# Substitutions in a minibinder against a Pseudomonas DUF3757 domain-containing protein

Target, DUF3757 domain-containing protein: MTGITNKFSAGVVVMMALMANAYAGNACPTVGAIQQTAMKDGGFVYTAAASKGLQWTGENPIAAKEDLIAVAFEEAYVVNAKNFVACDYVGPKREGVRMTLKSADAVKPVGAAWTNQTQADGSVLPRCAGVAPEQCTFE

Starting binder: MDEDEKLIEAFREKAKEADPGSPEYRELYREARRLILELFIKSDNDDYNDYEWYAWRLLRELAEQ

All structures and effects of sequence changes were computed predictions rather than measurements.

## Mutant 1: p.Leu7Arg/p.Ile8Val

Leu7 and Ile8, in binder helix 1, had no persistent target contacts. For p.Leu7Arg/p.Ile8Val, binding was expected to rise sharply over the starting design, and this mutant became the baseline. Arg7 grazed target Ala120 and Asp121, Val8 made no contact, and binder Arg26 lost its hydrogen bond to the target's Pro92 backbone. Attraction to Asp121 may have contributed, but such marginal contacts did not explain so large a gain.

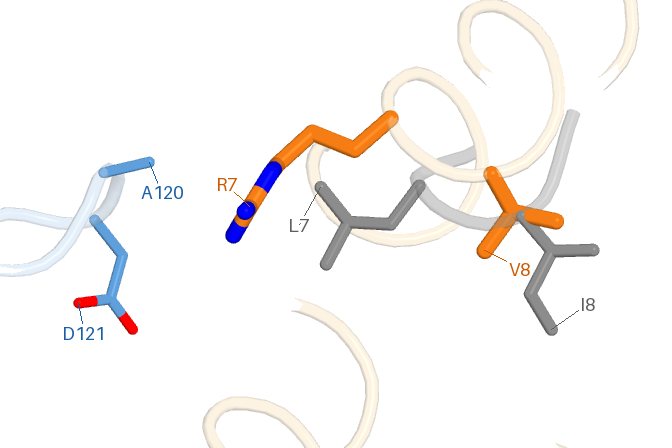
p.Leu7Arg/p.Ile8Val near target Ala120 and Asp121, with old side chains gray, new ones orange and target residues blue. These views use one predicted model apiece and draw its polar contacts as dashes; the text counts only contacts that most of the models share.

## Mutant 2: p.Arg33Glu/p.Arg60Ile

Binder Arg33 (helix 2) lay against target Arg98, sharing a backbone hydrogen bond, while Arg60 (helix 3) touched target Pro61. The pair of substitutions was predicted to be unfavorable for binding and was not retained. Glu33 kept the backbone bond but sat near target Glu75 and Asp88, and Ile60 only brushed target Ile62. Repulsion among carboxylates was one possible cause.

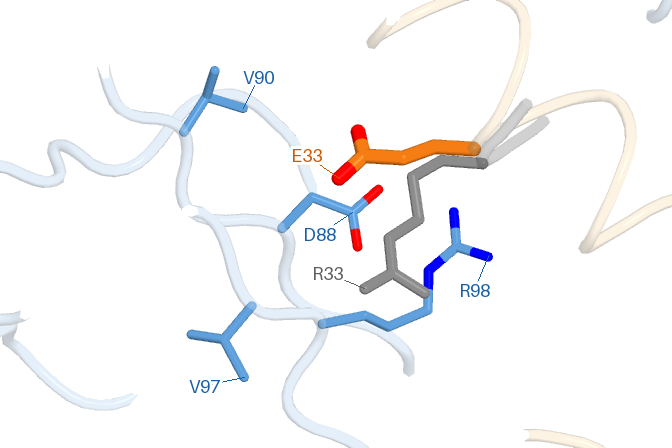
p.Arg33Glu with target Asp88, Val90, Val97 and Arg98.

## Mutant 3: p.Phe40Leu/p.Arg60Lys

Binder Phe40 (helix 2) rested against target Lys82 and Phe84, with a backbone hydrogen bond to Lys82; Arg60 touched target Pro61. When both substitutions entered the baseline, predicted binding declined steeply, and they were dropped. Leu40 still met Phe84 but lost Lys82, while Lys60 shifted to target Ile62. Leucine may have been too small to replace the ring, although its effect was not isolated.

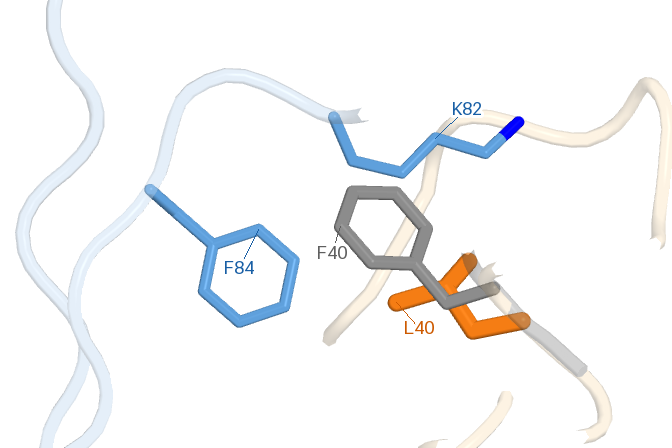
p.Phe40Leu with target Lys82 and Phe84.

## Mutant 4: p.Arg34Glu/p.Glu38Gln

In binder helix 2, Arg34 skimmed target Glu75, Tyr77 and Arg98, while Glu38 contacted target Gln119 and Asp121 and hydrogen-bonded to the Ala120 backbone. Following p.Arg34Glu/p.Glu38Gln, the modelled complex showed severely impaired binding, and the baseline stood. Glu34 took over the Ala120 bond, and Gln38 retained only Asp121. Reversing a charge near Glu75 or loosening the hold on this target loop could each have contributed.

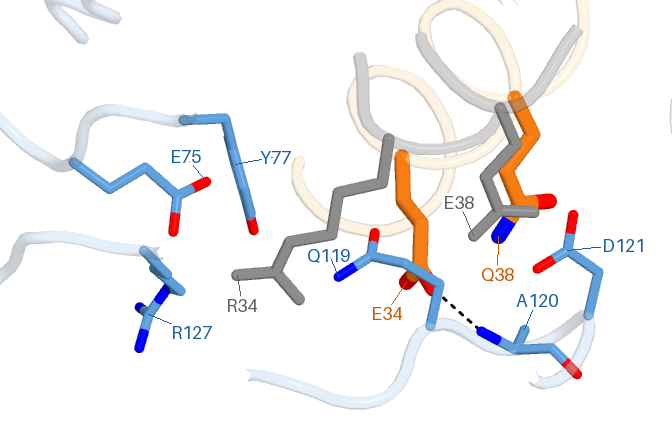
p.Arg34Glu/p.Glu38Gln with target Glu75, Tyr77, Gln119, Ala120 and Asp121.

## Mutant 5: p.Arg33Met

Binder Arg33 lay alongside target Arg98 despite their shared positive charge. The p.Arg33Met variant was predicted to engage the target less strongly than the baseline did and was set aside. Methionine preserved both the packing and the backbone bond with Arg98. Removing the apparent repulsion thus brought no net benefit, perhaps because arginine also complemented the nearby target acids Glu75 and Asp88.

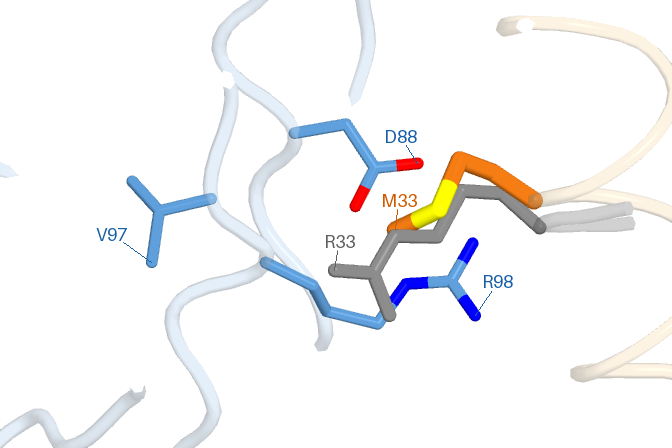
p.Arg33Met with target Asp88, Val97 and Arg98.

## Mutant 6: p.Ile41Trp

Ile41, in binder helix 2, nestled against target Val79 and Leu125. In the prediction, p.Ile41Trp appeared to impair binding greatly, and it was discarded. The mutant could not be placed reliably on the target, leaving its contacts unknown. The indole was probably too bulky for a hydrophobic site that accommodated isoleucine.

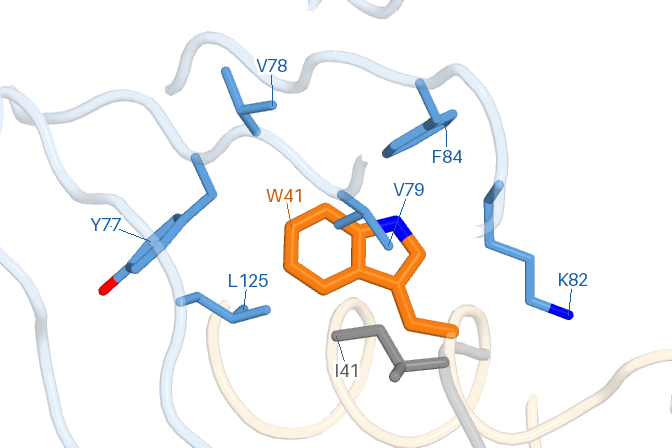
p.Ile41Trp, overlaid on the baseline pose, with target Tyr77, Val79, Phe84 and Leu125.

## Mutant 7: p.Arg33Trp/p.Asn45Gln

Binder Arg33 contacted target Arg98, and loop residue Asn45 made a backbone hydrogen bond to target Lys82. For p.Arg33Trp/p.Asn45Gln, binding was expected to fall sharply, so the baseline remained. Trp33 spread across target Gly96, Val97 and Arg98, and Gln45 kept the backbone bond. However, binder Tyr29 lost target Val90, and binder Asp46 lost its salt bridge to Lys82. Accommodating the larger side chains may have disturbed these contacts.

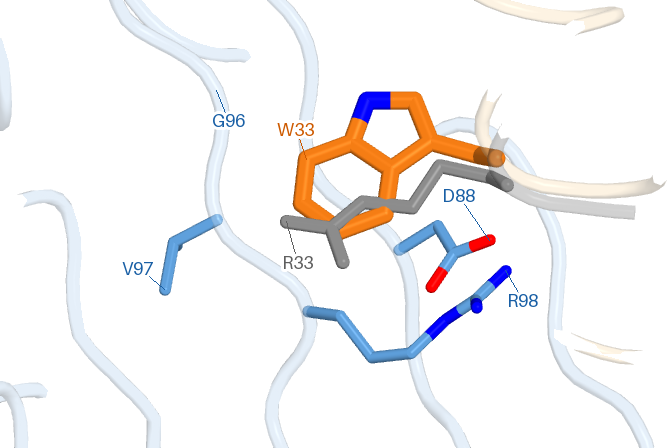
p.Arg33Trp with target Asp88, Gly96, Val97 and Arg98.

## Mutant 8: p.Tyr29Leu/p.Phe40Trp

In binder helix 2, Tyr29 covered target Val90 and Gly96, and Phe40 met target Lys82 and Phe84. The combination was computed to be highly unfavorable for binding and was rejected. Leu29 touched target Arg94 instead, while Trp40 kept both neighbors but lost the backbone bond to Lys82. Binder Arg30 also stopped packing against target Glu74, suggesting that the altered side-chain sizes had reseated the helix.

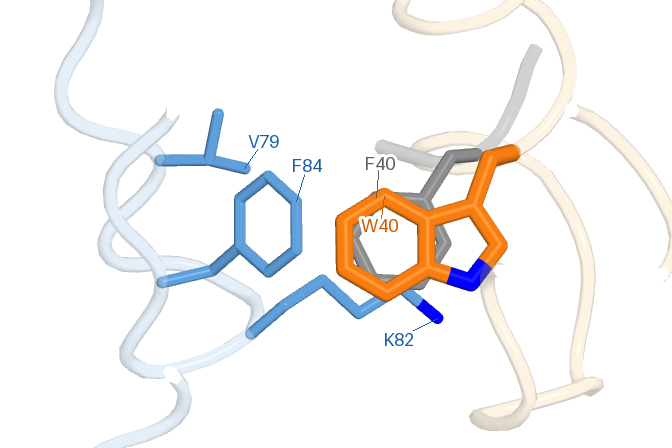
p.Phe40Trp with target Val79, Lys82 and Phe84.

## Mutant 9: p.Phe40Pro

Binder Phe40 supplied packing against target Lys82 and Phe84 as well as a backbone bond. When p.Phe40Pro was introduced, predicted binding declined drastically, and the baseline was kept. No dependable arrangement of the complex emerged. Proline lacks both an aromatic ring and a backbone amide hydrogen, so it probably sacrificed packing and distorted helix 2.

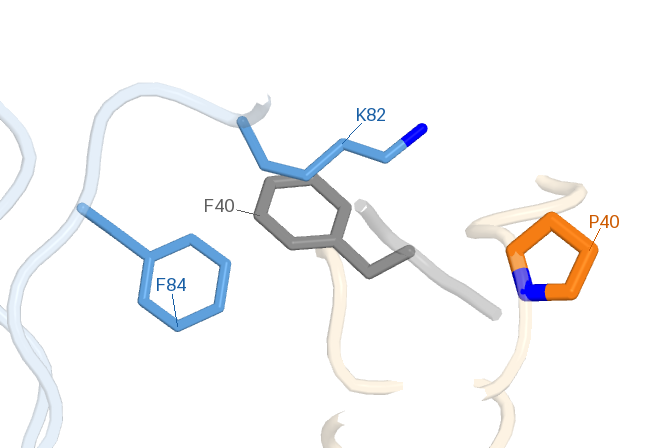
p.Phe40Pro with target Lys82 and Phe84.

## Mutant 10: p.Arg57Ala

Arg57, in binder helix 3, had no lasting target contact. Following p.Arg57Ala, the modelled complex showed essentially unchanged binding, and the substitution was not adopted. Ala57 likewise made no contact, although binder Arg26 lost its packing against target Pro92. The side chain at position 57 seemed to contribute little.

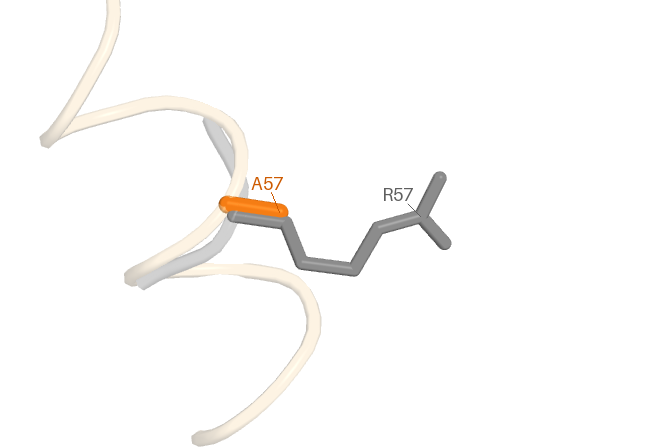
p.Arg57Ala, with no target residue near enough to be drawn.

## Mutant 11: p.Arg26Lys

Arg26, in binder helix 2, leaned on target Pro92. The p.Arg26Lys variant was predicted to engage the target more strongly than the baseline did and replaced it. Lys26 kept Pro92 and also reached target Val90. The slimmer side chain may have fitted this nonpolar patch better while preserving the charge.

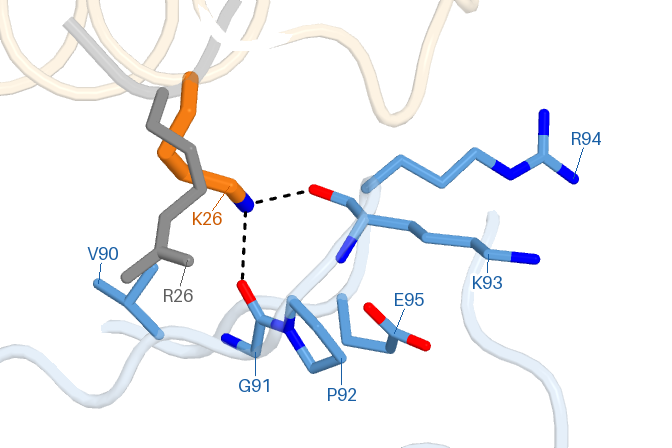
p.Arg26Lys with target residues Val90 through Glu95.

## Mutant 12: p.Arg30Gly

Arg30, in binder helix 2, lay against target Glu74 and formed a salt bridge with it. In the prediction, p.Arg30Gly appeared to impair binding severely, and it was dropped. Gly30 made no stable contact, and new salt bridges from binder Arg33 to target Glu75 and Asp88 did not compensate. Both the missing ion pair and glycine's poor helix propensity were plausible causes.

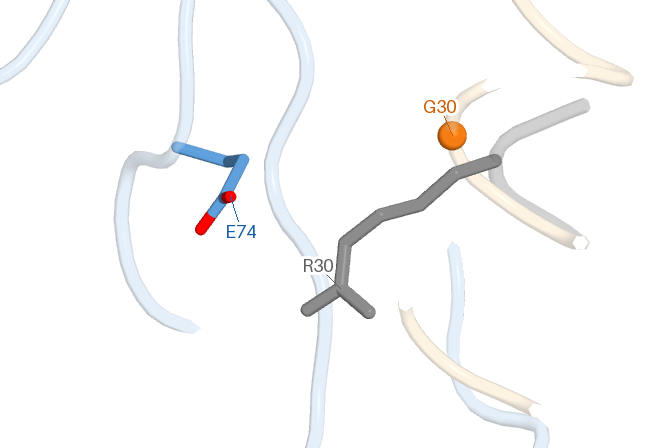
p.Arg30Gly with target Glu74.

## Mutant 13: p.Leu37Gln

Leu37, in binder helix 2, sat against target Tyr77. For p.Leu37Gln, binding was expected to fall steeply, and the baseline stood. The mutant's placement was too uncertain to assign contacts. Burying a polar amide against a largely hydrophobic surface, without hydrogen-bond partners to replace water, was a likely penalty.

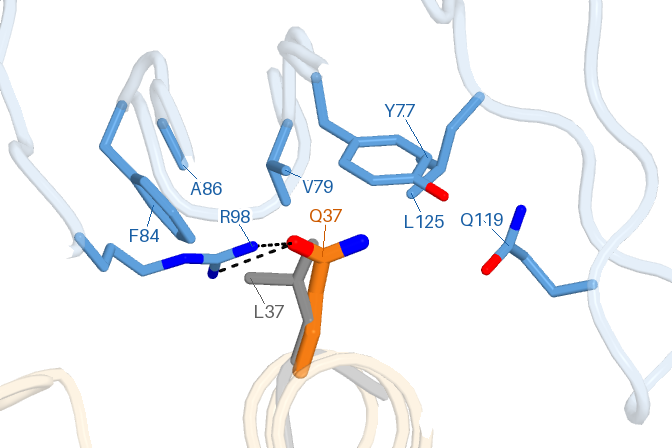
p.Leu37Gln with target Tyr77, Val79, Phe84 and Arg98.

## Mutant 14: p.Arg34Thr/p.Glu38Phe

In this baseline, binder Arg34 lightly touched target Glu75 and Arg98, and Glu38 grazed target Gln119 and Ala120. The pair was predicted to be strongly unfavorable for binding and was not kept. Thr34 merely brushed target Tyr77 and Gln119, and Phe38 brushed target Asp121, while binder Arg30 came near the like-charged target Arg127. This polar region possibly suited long, charged side chains better than a short or aromatic one.

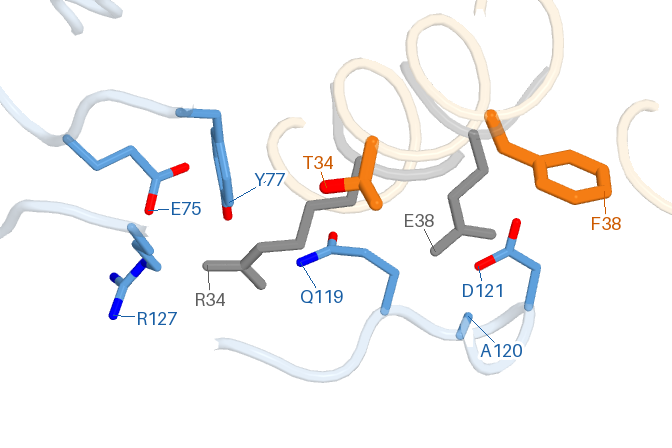
p.Arg34Thr/p.Glu38Phe with target Glu75, Tyr77, Gln119, Asp121 and Arg127.

## Mutant 15: p.Asn45Thr/p.Ala63Val

Binder Asn45 made a backbone bond to target Lys82, whereas Ala63, in helix 3, had no steady partner. When both substitutions were introduced, predicted binding improved, giving a new baseline. Thr45 preserved the bond, and Val63 reached target Ile62 and Arg94. Binder Pro20 and Tyr25 gained contacts with target Lys93, although some nearby packing, including that of Lys26 with target Val90, disappeared. Valine's added nonpolar surface may have helped, but neither substitution was tested alone.

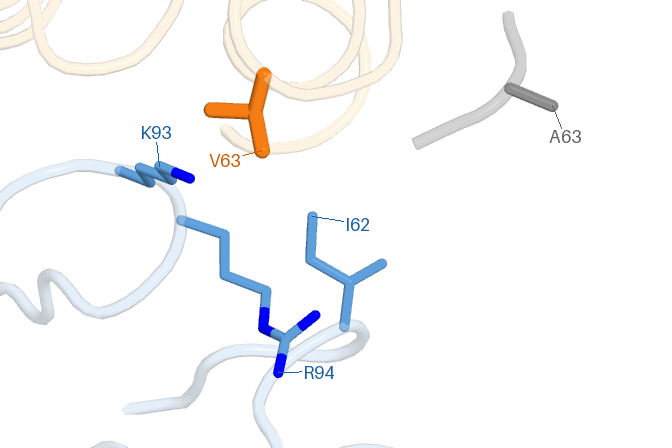
p.Ala63Val with target Ile62, Lys93 and Arg94, the earlier binder overlaid on the mutant's pose.

## Mutant 16: p.Arg34Glu/p.Asn49Phe

Binder Arg34 now formed a salt bridge with target Glu75 and a hydrogen bond with Tyr77, while Asn49 (helix 3) hydrogen-bonded to target Thr57. Following p.Arg34Glu/p.Asn49Phe, the modelled complex showed greatly impaired binding, and both were discarded. Glu34 bonded to target Tyr77 and Gln117, and Phe49 only skimmed target Glu59. Losing the Glu75 bridge, the Thr57 bond and binder Arg30's bridge to target Glu74 probably outweighed the new contacts.

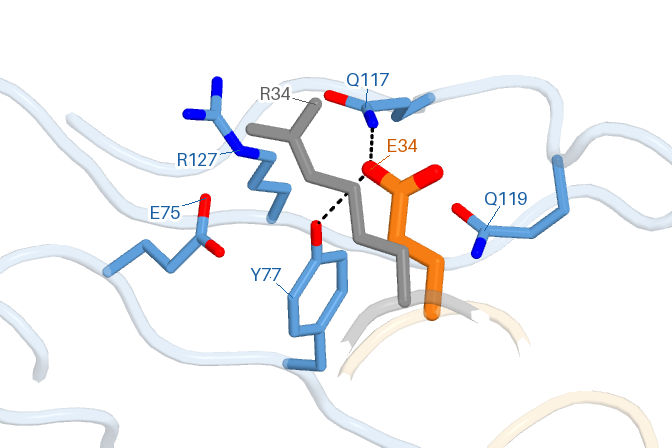
p.Arg34Glu with target Glu75, Tyr77, Gln117 and Arg127.

## Mutant 17: p.Gly21Glu/p.Glu52Lys

Binder loop residue Gly21 grazed target Pro92 and Lys93, and Glu52 (helix 3) rested on target Glu59. The variant was predicted to engage the target far less strongly than the baseline did and was rejected. Glu21 nevertheless formed salt bridges with target Lys93 and Arg94, as did Lys52 with Glu59. Binder Pro20, Tyr25 and Tyr29 each lost a previous contact, so replacing the flexible glycine may have reshaped the loop, though the cause remained unresolved.

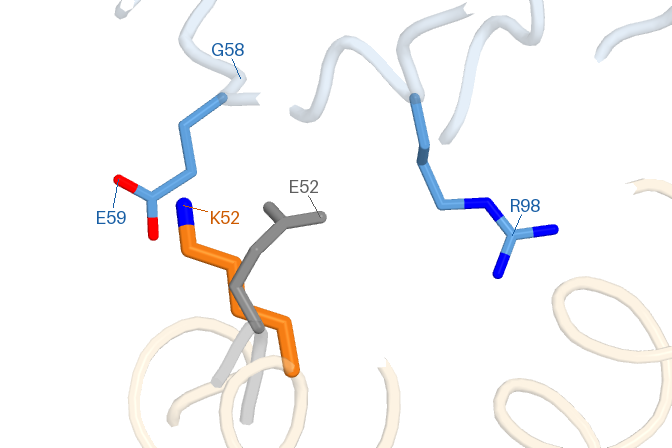
p.Glu52Lys with target Gly58, Glu59 and Arg98.

## Mutant 18: p.Glu38Ile/p.Trp53Arg

Binder Glu38 hydrogen-bonded to the target backbone at Ala120 and Asp121, while Trp53 (helix 3) had no persistent contact in this baseline. In the prediction, the pair appeared to impair binding markedly, and it was not retained. Ile38 lay against the same loop without those bonds, Arg53 formed a salt bridge with target Glu59, and binder Pro20 and Tyr25 lost target Lys93. The missing hydrogen bonds may have cost more than the bridge supplied.

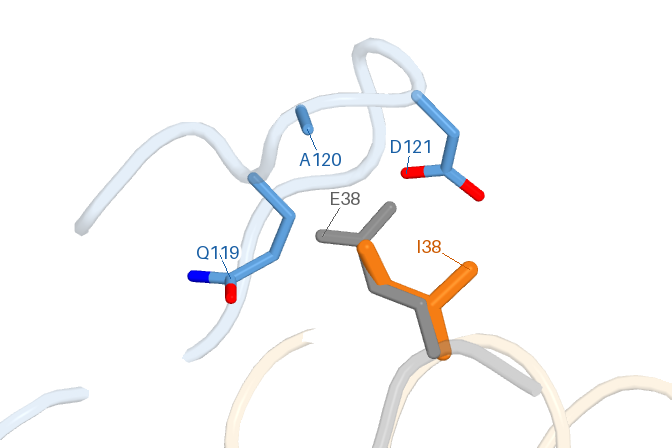
p.Glu38Ile with target Gln119, Ala120 and Asp121.

## Mutant 19: p.Trp56Phe

Trp56, in binder helix 3, covered target Asn60, Pro61 and Ile62 and hydrogen-bonded to the Glu59 backbone. For p.Trp56Phe, binding was expected to fall sharply, and the baseline stood. Phe56 kept the packing partners but lost the hydrogen bond, and distant contacts also shifted, with binder Lys42 losing its bridge to target Asp121. The indole NH, which phenylalanine lacks, probably helped anchor the helix.

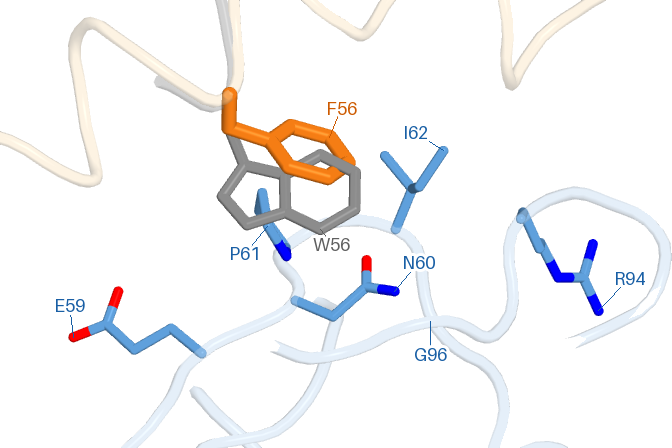
p.Trp56Phe with target Glu59, Asn60, Pro61 and Ile62.

## Final design and target preferences

The best design was mutant 15, carrying p.Leu7Arg/p.Ile8Val/p.Arg26Lys/p.Asn45Thr/p.Ala63Val. Its interface was confidently modelled, and its predicted binding far exceeded that of the starting binder.

Final binder: MDEDEKRVEAFREKAKEADPGSPEYKELYREARRLILELFIKSDTDDYNDYEWYAWRLLRELVEQ

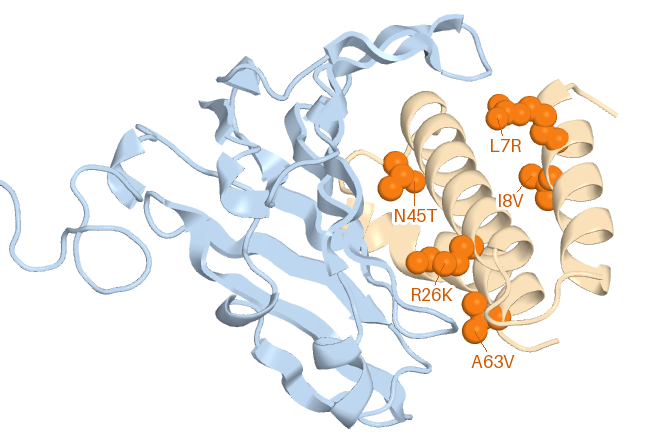
The final complex, with the target pale blue, the binder pale orange and side chains differing from the start as orange spheres.

The predictions favored a hydrophobic core on binder helix 2, with Leu37, Phe40 and Ile41 against target Tyr77, Val79, Phe84 and Leu125. Beside it, they favored arginines at binder positions 30, 33 and 34, near target Glu74, Glu75 and Asp88. Glu38 supplied hydrogen bonds to the target's Ala120–Asp121 backbone, although positions 34 and 38 were changed only in double mutants. On helix 3, Trp56 offered both a broad ring and a hydrogen-bond donor.

Predicted gains came at the periphery, from Lys26 alone and from the pairs Arg7/Val8 and Thr45/Val63. The predictions argued against polarity, proline or extra bulk in the core, against removing or reversing the positive charges facing the target's acidic patch, and against trading established hydrogen bonds and packing for new salt bridges.